Q: What surface does this nanobody cover on its target, a DUF2845 domain-containing protein from Acinetobacter?

Target: MKKLLAGLLLVTSFSVIAAETRSFRVGGDIVQVGDSVGSLVIKAGKPIHQQSYTVDTGNNTTISVTDYIYEVGNEIYTVTVREGRVSKITWERR

Starting nanobody: EVQLVESGGGLVQPGGSLRLSCAASGFTFSSYSMSWVRQAPGKGLEWIGRIYRSGSTNYNPSLKSLVTISRDNSKNTLYLQMNSLRAEDTATYYCATLVRDEELKRWMDYWGQGTTVTVSS

Co-folded model of the target and the binder:
Amino acid sequence: MKKLLAGLLLVTSFSVIAAETRSFRVGGDIVQVGDSVGSLVIKAGKPIHQQSYTVDTGNNTTISVTDYIYEVGNEIYTVTVREGRVSKITWERR
Amino acid sequence: EVQLVESGGGLVQPGGSLRLSCAASGFTFSSYSMSWVRQAPGKGLEWIGRIYRSGSTNYNPSLKSLVTISRDNSKNTLYLQMNSLRAEDTATYYCATLVRDEELKRWMDYWGQGTTVTVSS
């Protein structure tokens, strides 16, 4: 009984974890960690979604962070921008 | 040095049209794609579209019916034609490009200073 309940909870609680990458191709360009936000916009165009949030930097300060979501073929890329630069890229299959 | 200078902004009434220009220098204009990007007050960058060396274009789907990007390689000039303008089209409009930095082996973005379009009755 407890194993079945734990199995059901794990199934309902699990989501596909996005893979991390340092770069991806969009059109004829490569978006990569370290790109300026301006470079990102020129290379990748309009995101299908974007969302800003704050993070604690661990030194009693917070910064604004923006995730830009791009659909490229069958893949969804989340491009995280901190302080005007791409800091992290993750992706998952659509 | 790469320089991009936008012009043609100003005040326009809703439903109006406006043509922006971007004068380019310091690189081989005909060899690079060119982009238009705008920024409304208090908002982030919004990509408008890109024109490739061939003259082929790719547009933001939300703006595709309102804008036309063209280029004149003989004049090193990029154009943005905007029609049926609305209050939400009020923004600073930038032209931009990516140029290869051979020492860093990276594509570097270059931007003009922008030209302001205000759509108001």
């Amino acid at each position: 009984m407890k194993k079945l309940l734990a199995g059901l909870l794990l199934v309902t609680s699990f989501s596909v974890i996005a893979a991390e990458t340092r770069s991806f191709r969009v059109g004829g360009d490569i978006v990569q960690v370290g790109d300026s936000v301006g470079s990102l916009v020129i290379k990748a165009g309009k995101p299908i979604h974007q969302q800003s949030y704050t993070v604690d930097t661990g030194n009693n300060t917070t910064i604004s962070v923006t995730d830009y979501i791009y659909e490229v073929g069958n893949e969804i890329y989340t491009v995280t921008v901190r302080e005007g630069r791409v800091s992290k890229i993750t992706w998952e299959r659509r | 040095e790469v320089q991009l200078v936008e012009s043609g902004g100003g005040l326009v009434q809703p439903g109006g049209s406006l043509r922006l220009s971007c004068a380019a220098s310091g690189f081989t204009f005909s060899s690079y794609s060119m982009s238009w990007v705008r920024q409304a007050p208090g908002k982030g960058l919004e990509w408008i579209g890109r024109i490739y060396r061939s003259g082929s274009t790719n547009y933001n789907p939300s703006l595709k019916s309102l804008v036309t990007i063209s280029r004149d390689n003989s004049k090193n000039t990029l154009y943005l034609q905007m029609n049926s303008l609305r209050a939400e089209d009020t923004a600073t409009y930038y032209c931009a490009t990516l140029v290869r930095d051979e020492e860093l082996k990276r594509w570097m973005d270059y931007w003009g200073q922008g030209t302001t379009v205000t759509v108001s009755s």

A: It covers a short helix, Gly38 to Lys43, and nearby strand and loop residues. The target's Val41 meets the nanobody's framework residues Val37, Leu45 and Trp47, while target Ile42 meets Ala96, Leu98 and Trp111. Numbering is sequential along each chain. All structures and effects on binding are computed, presumably reasonable guesses rather than measurements.

Q: What does the nanobody change D109T do in CDR3?

A: It is predicted to impair binding severely. Asp109 hydrogen-bonds to target Ser36 and rests against Ser39, whereas the variant has no reliable placement. Neutral, branched threonine may be a poor substitute for a carboxylate.

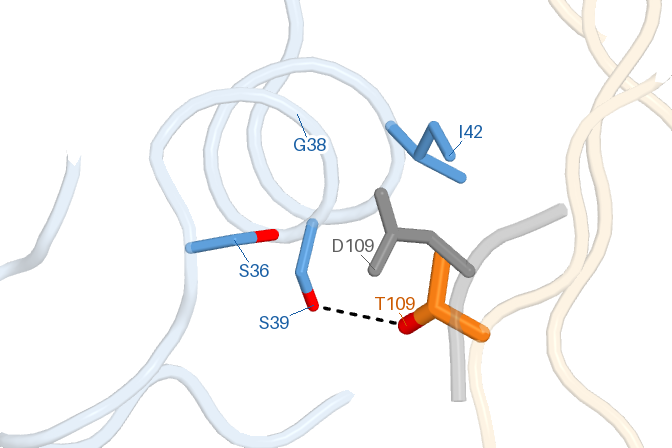
D109T near target Ser36 and Ser39, with the old side chain gray, the new orange and target residues blue. Only one of the repeated predictions is pictured each time, with dashes for its possible hydrogen bonds; only those that persist from model to model count as bonds in the text.

Q: And S35T/R50D/T97N?

A: This is predicted to be very damaging. CDR2's Arg50 forms a salt bridge with target Asp29 and a hydrogen bond to Ile42's backbone. Aspartate could repel Asp29, though the variant's contacts are uncertain.

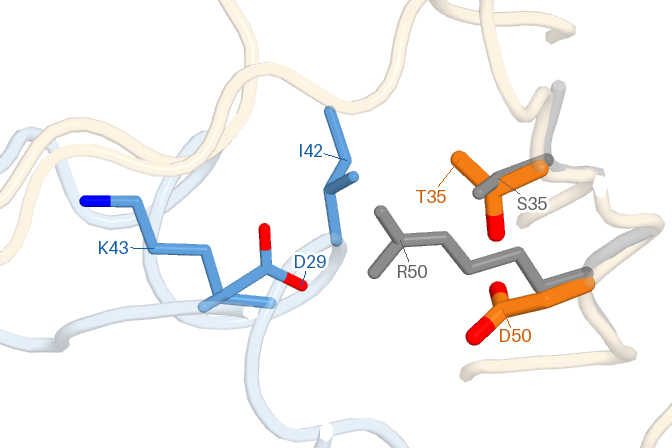
R50D/S35T overlaid on the baseline pose, near target Asp29 and Ile42.

Q: What about S35G/R50H/T97I?

A: Predicted binding is badly impaired. Shorter, mostly neutral histidine probably cannot keep the salt bridge. CDR1's Ser35 and CDR3's Thr97 only graze target Ile42, but their replacements may contribute.

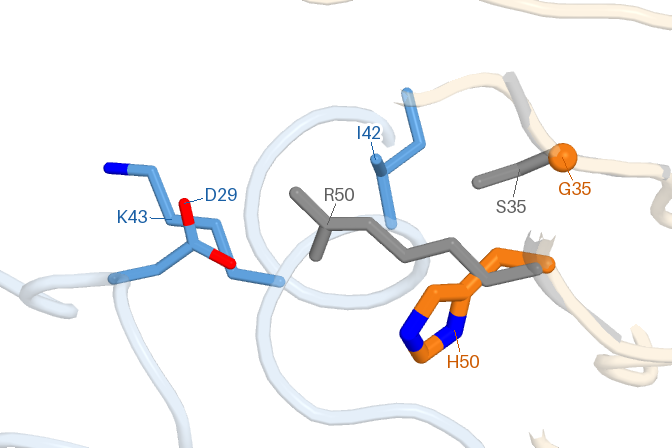
R50H/S35G overlaid on the baseline pose, near target Asp29 and Ile42.

Q: How does L98T/R106T/D109E fare in CDR3?

A: It is predicted to be highly damaging. Leu98 lies against target Ile42 and Lys43, and threonine offers less nonpolar surface. Arg106 has no steady contact here. Without a dependable pose, the cause stays unresolved.

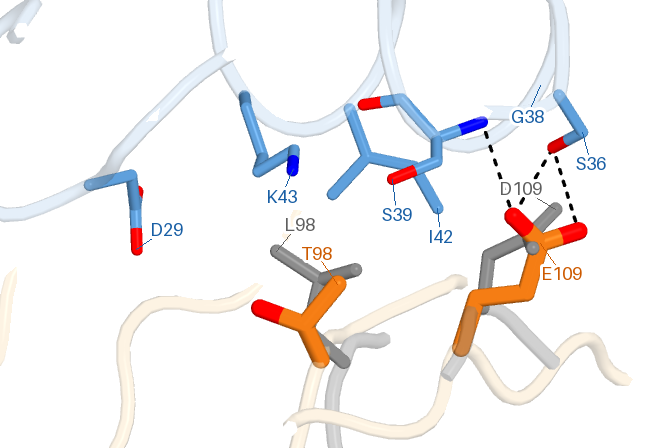
D109E/L98T near target Ser36, Ile42 and Lys43.

Q: And S35G/L98I/D109F?

A: A large impairment is predicted. Phenylalanine cannot reproduce the hydrogen bond to target Ser36, and isoleucine's branching may fit less well against target Ile42.

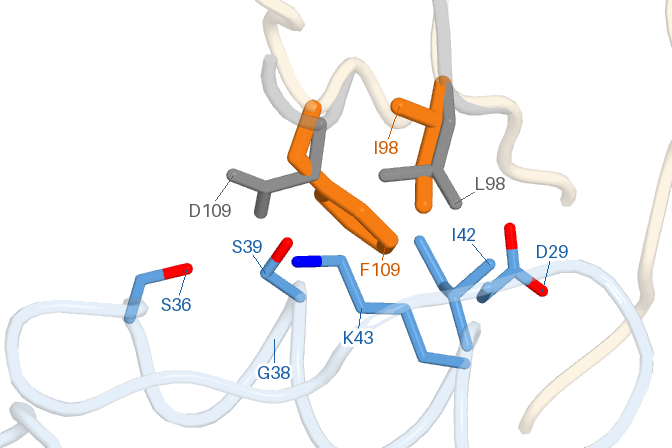
D109F/L98I overlaid on the baseline pose, near target Ser36 and Ile42.

Q: What about D109S alone?

A: It is predicted to impair binding sharply. Serine can hydrogen-bond, but may lack the reach or charge to hold target Ser36.

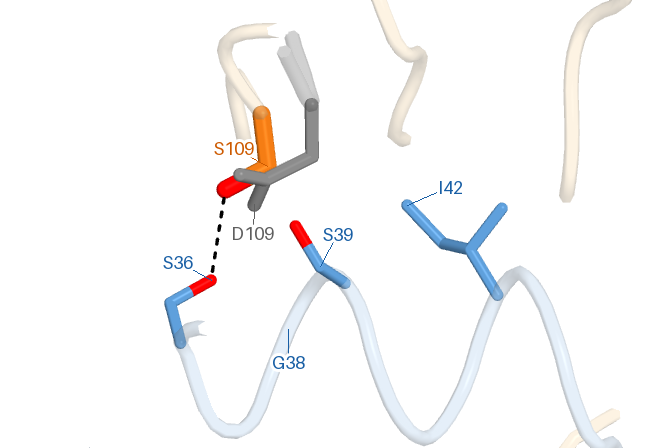
D109S near target Ser36 and Ser39.

Q: What happens with S35K/A96L/D109R?

A: Heavy damage to binding is predicted, and no clear pose emerges. All three side chains grow, possibly crowding the target helix where CDR3's small Ala96 sits, and position 109 reverses charge.

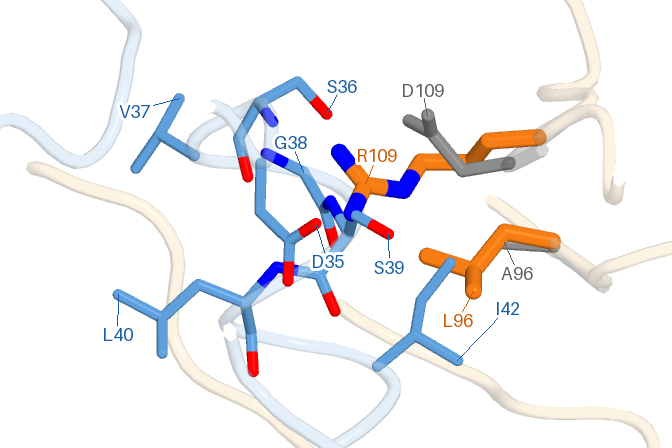
D109R/A96L overlaid on the baseline pose, near target Ser36 and Ile42.

Q: And S35L/R106N/D109V?

A: The combination is predicted to be very damaging. Valine's side chain cannot hydrogen-bond to target Ser36, a plausible cause that this variant does not isolate.

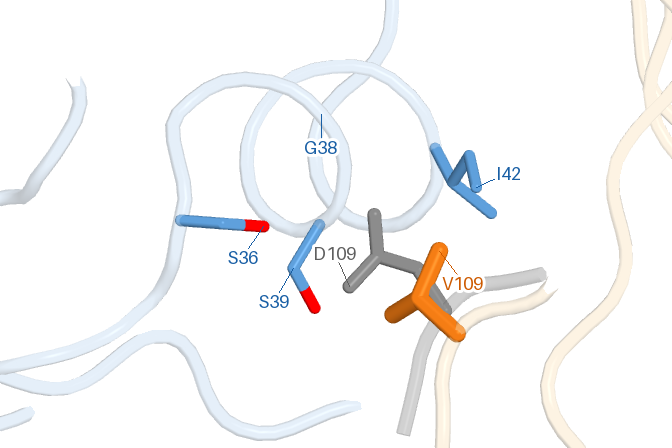
D109V overlaid on the baseline pose, near target Ser36 and Ser39.

Q: How about D109N?

A: It is predicted to impair binding greatly. Asparagine keeps roughly aspartate's shape, yet the nanobody loses its defined placement. That suggests the negative charge matters beside target Ser36.

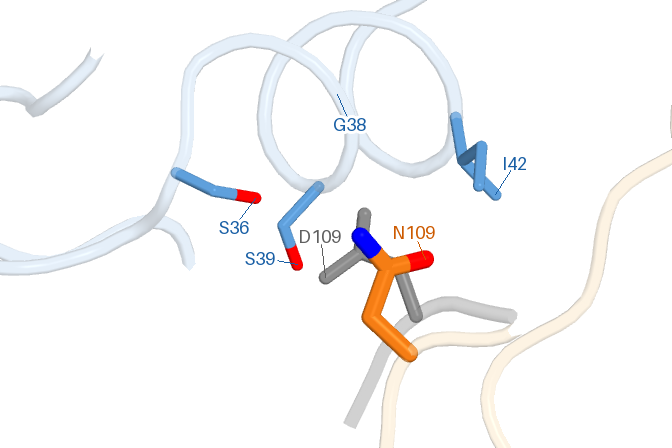
D109N overlaid on the baseline pose, near target Ser36 and Ser39.

Q: What does R53K/R100F/M108K do?

A: It is predicted to improve binding and becomes the baseline. Position 53 in CDR2 and positions 100 and 108 in CDR3 make no steady target contact before or after, so their contacts do not explain the gain. In this baseline, Asp109 also hydrogen-bonds to target Ser39.

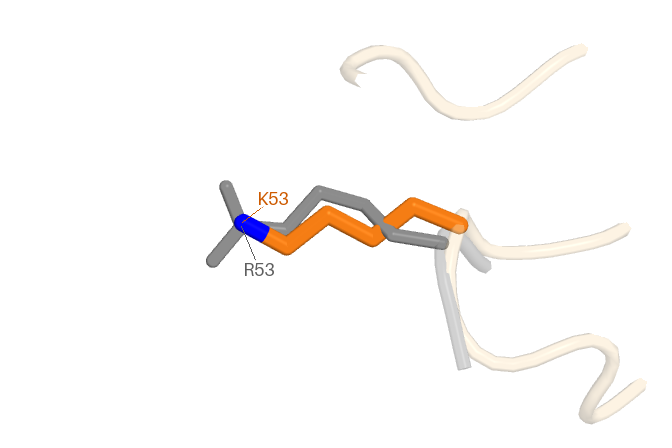
R53K, with no target residue close enough to draw.

Q: And S35P/L98Y/D109N on that baseline?

A: This is predicted to be severely damaging. It repeats the loss of charge beside the target's serines, while proline may distort the nanobody's backbone and tyrosine may crowd target Ile42.

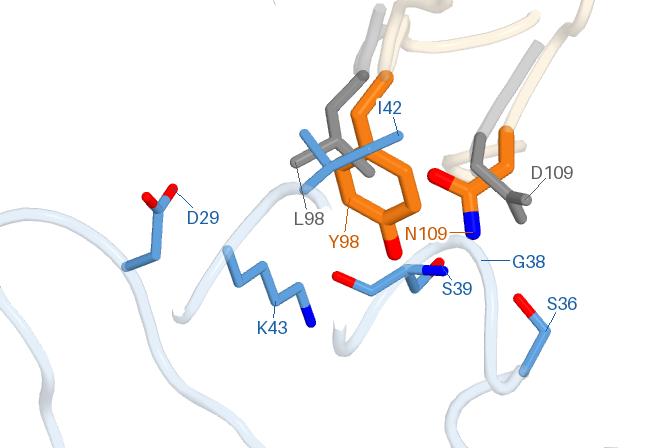
L98Y/D109N overlaid on the baseline pose, near target Ser36, Ser39 and Ile42.

Q: What about T97N/L98V/D109Y?

A: Predicted binding is greatly impaired, with no trustworthy pose. Valine may fall short of target Ile42 and Lys43, and bulky tyrosine replaces the carboxylate that engages both target serines.

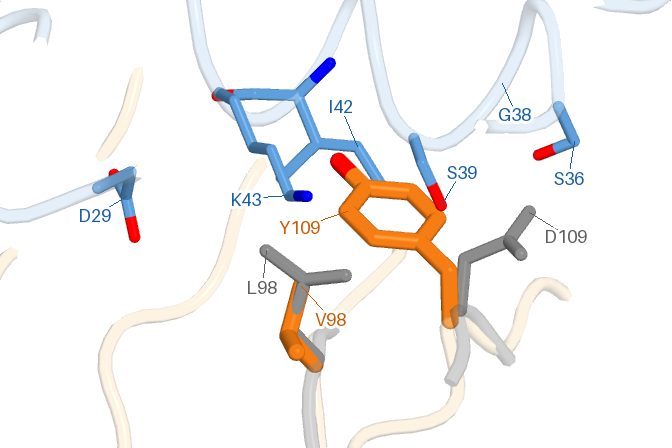
D109Y/L98V overlaid on the baseline pose, near target Ser36, Ile42 and Lys43.

Q: How does A96R fare?

A: It is predicted to be highly damaging. Alanine's methyl group sits against target Ile42, where a long, charged arginine probably finds neither room nor a partner.

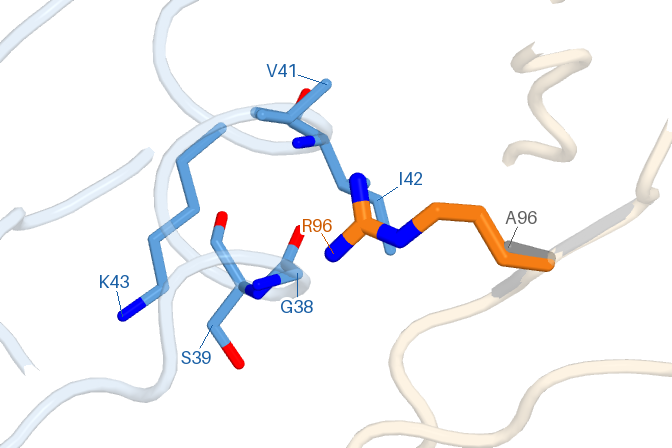
A96R overlaid on the baseline pose, near target Val41 and Ile42.

Q: And W107Y in CDR3?

A: This change is predicted to be advantageous and joins the baseline. Tyrosine is smaller and more polar, but neither ring steadily touches the target, so contacts offer no explanation.

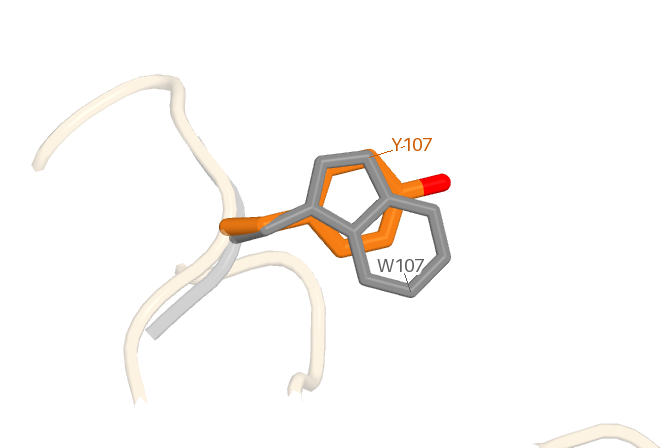
W107Y, with no target residue close enough to draw.

Q: What happens with L104E/Y107D/D109E?

A: Together they are predicted to improve binding, and all three carry forward. Glu109 keeps the carboxylate, hydrogen-bonding to target Ser36 and the backbone of Ser39. Glu104 has no steady contact, Asp107 sits near the like-charged target Asp29, and nanobody Ser35 loses its touch on Ile42, so the gain has no obvious source. Glutamate's fit here hints that L98T/R106T/D109E suffers from its other changes, though the baselines differ.

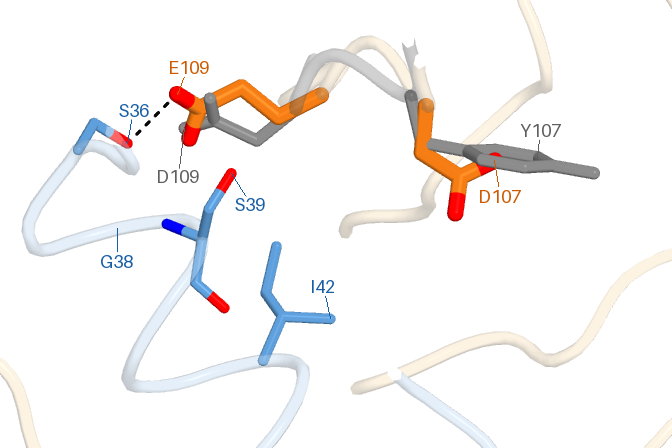
D109E/Y107D, with target Ser36 and Ser39.

Q: What about R50Y/A96F/E109N?

A: It is predicted to impair binding severely. The charges facing target Asp29 and Ser36 both go, and phenylalanine may crowd target Ile42. Any of these could explain why no firm pose remains.

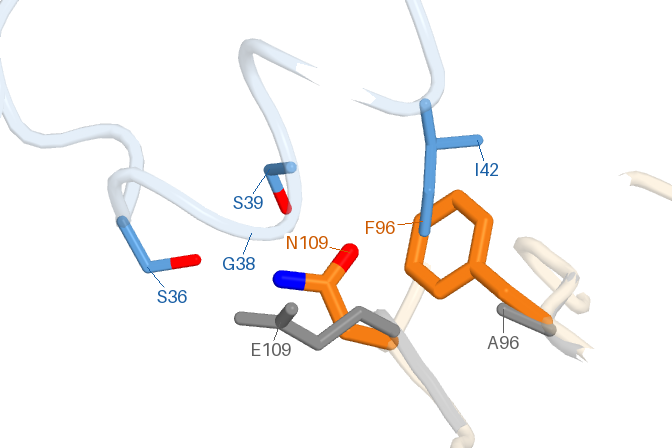
E109N/A96F overlaid on the baseline pose, near target Ser36 and Ile42.

Q: And R50Y/T97L/R106N?

A: Major damage to binding is predicted. In this baseline, Arg50 forms a salt bridge with target Asp29, and Arg106 now forms one with target Asp35. Neutral replacements presumably forfeit both, though their separate costs are unknown.

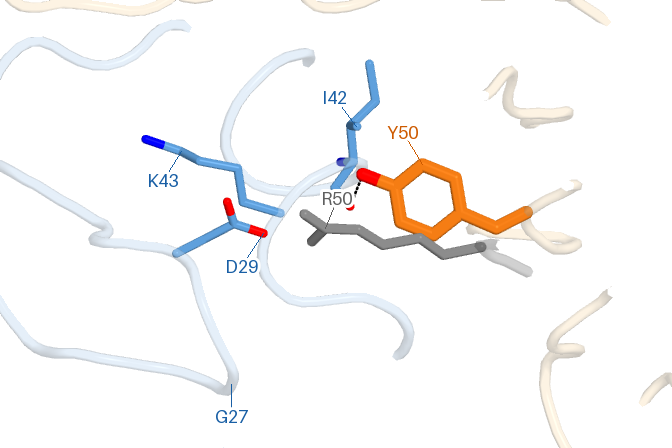
R50Y near target Gly27, Asp29 and Ile42.

Q: Which design is best overall?

A: The one carrying R53K/R100F/L104E/W107D/M108K/D109E. Its predicted binding is far better than the start's, with moderate confidence in the interface.

Final nanobody: EVQLVESGGGLVQPGGSLRLSCAASGFTFSSYSMSWVRQAPGKGLEWIGRIYKSGSTNYNPSLKSLVTISRDNSKNTLYLQMNSLRAEDTATYYCATLVFDEEEKRDKEYWGQGTTVTVSS

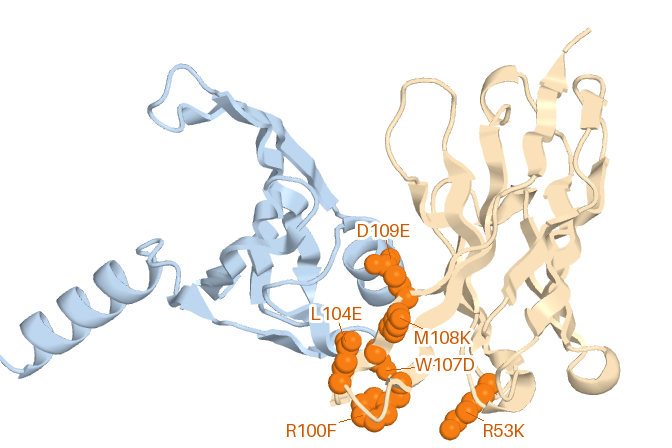
The final complex, with the target pale blue, the nanobody pale orange and side chains that differ from the start as orange spheres.

Q: What does this target want from a binder?

A: The predictions favor a nonpolar cover for its helix: nanobody Val37, Leu45 and Trp47 over target Val41, and Ala96, Leu98 and Trp111 over target Ile42. Position 96 appears to need a small side chain. The case for Leu98 rests on combined changes, and that for the framework residues on modelled contacts alone.

Around that cover, they favor a carboxylate at 109 facing target Ser36 and Ser39, and arginine at 50 facing target Asp29. In the final model, nanobody Arg106, Tyr52 and Ser62 add polar links to target Asp35, Gly27's backbone and Lys46, respectively.

They argue against neutralizing 109 or enlarging 96 and, less directly, against replacing Arg50 or Leu98. Every predicted gain preserves this chemistry and includes changes at loop positions that previously lack steady target contact.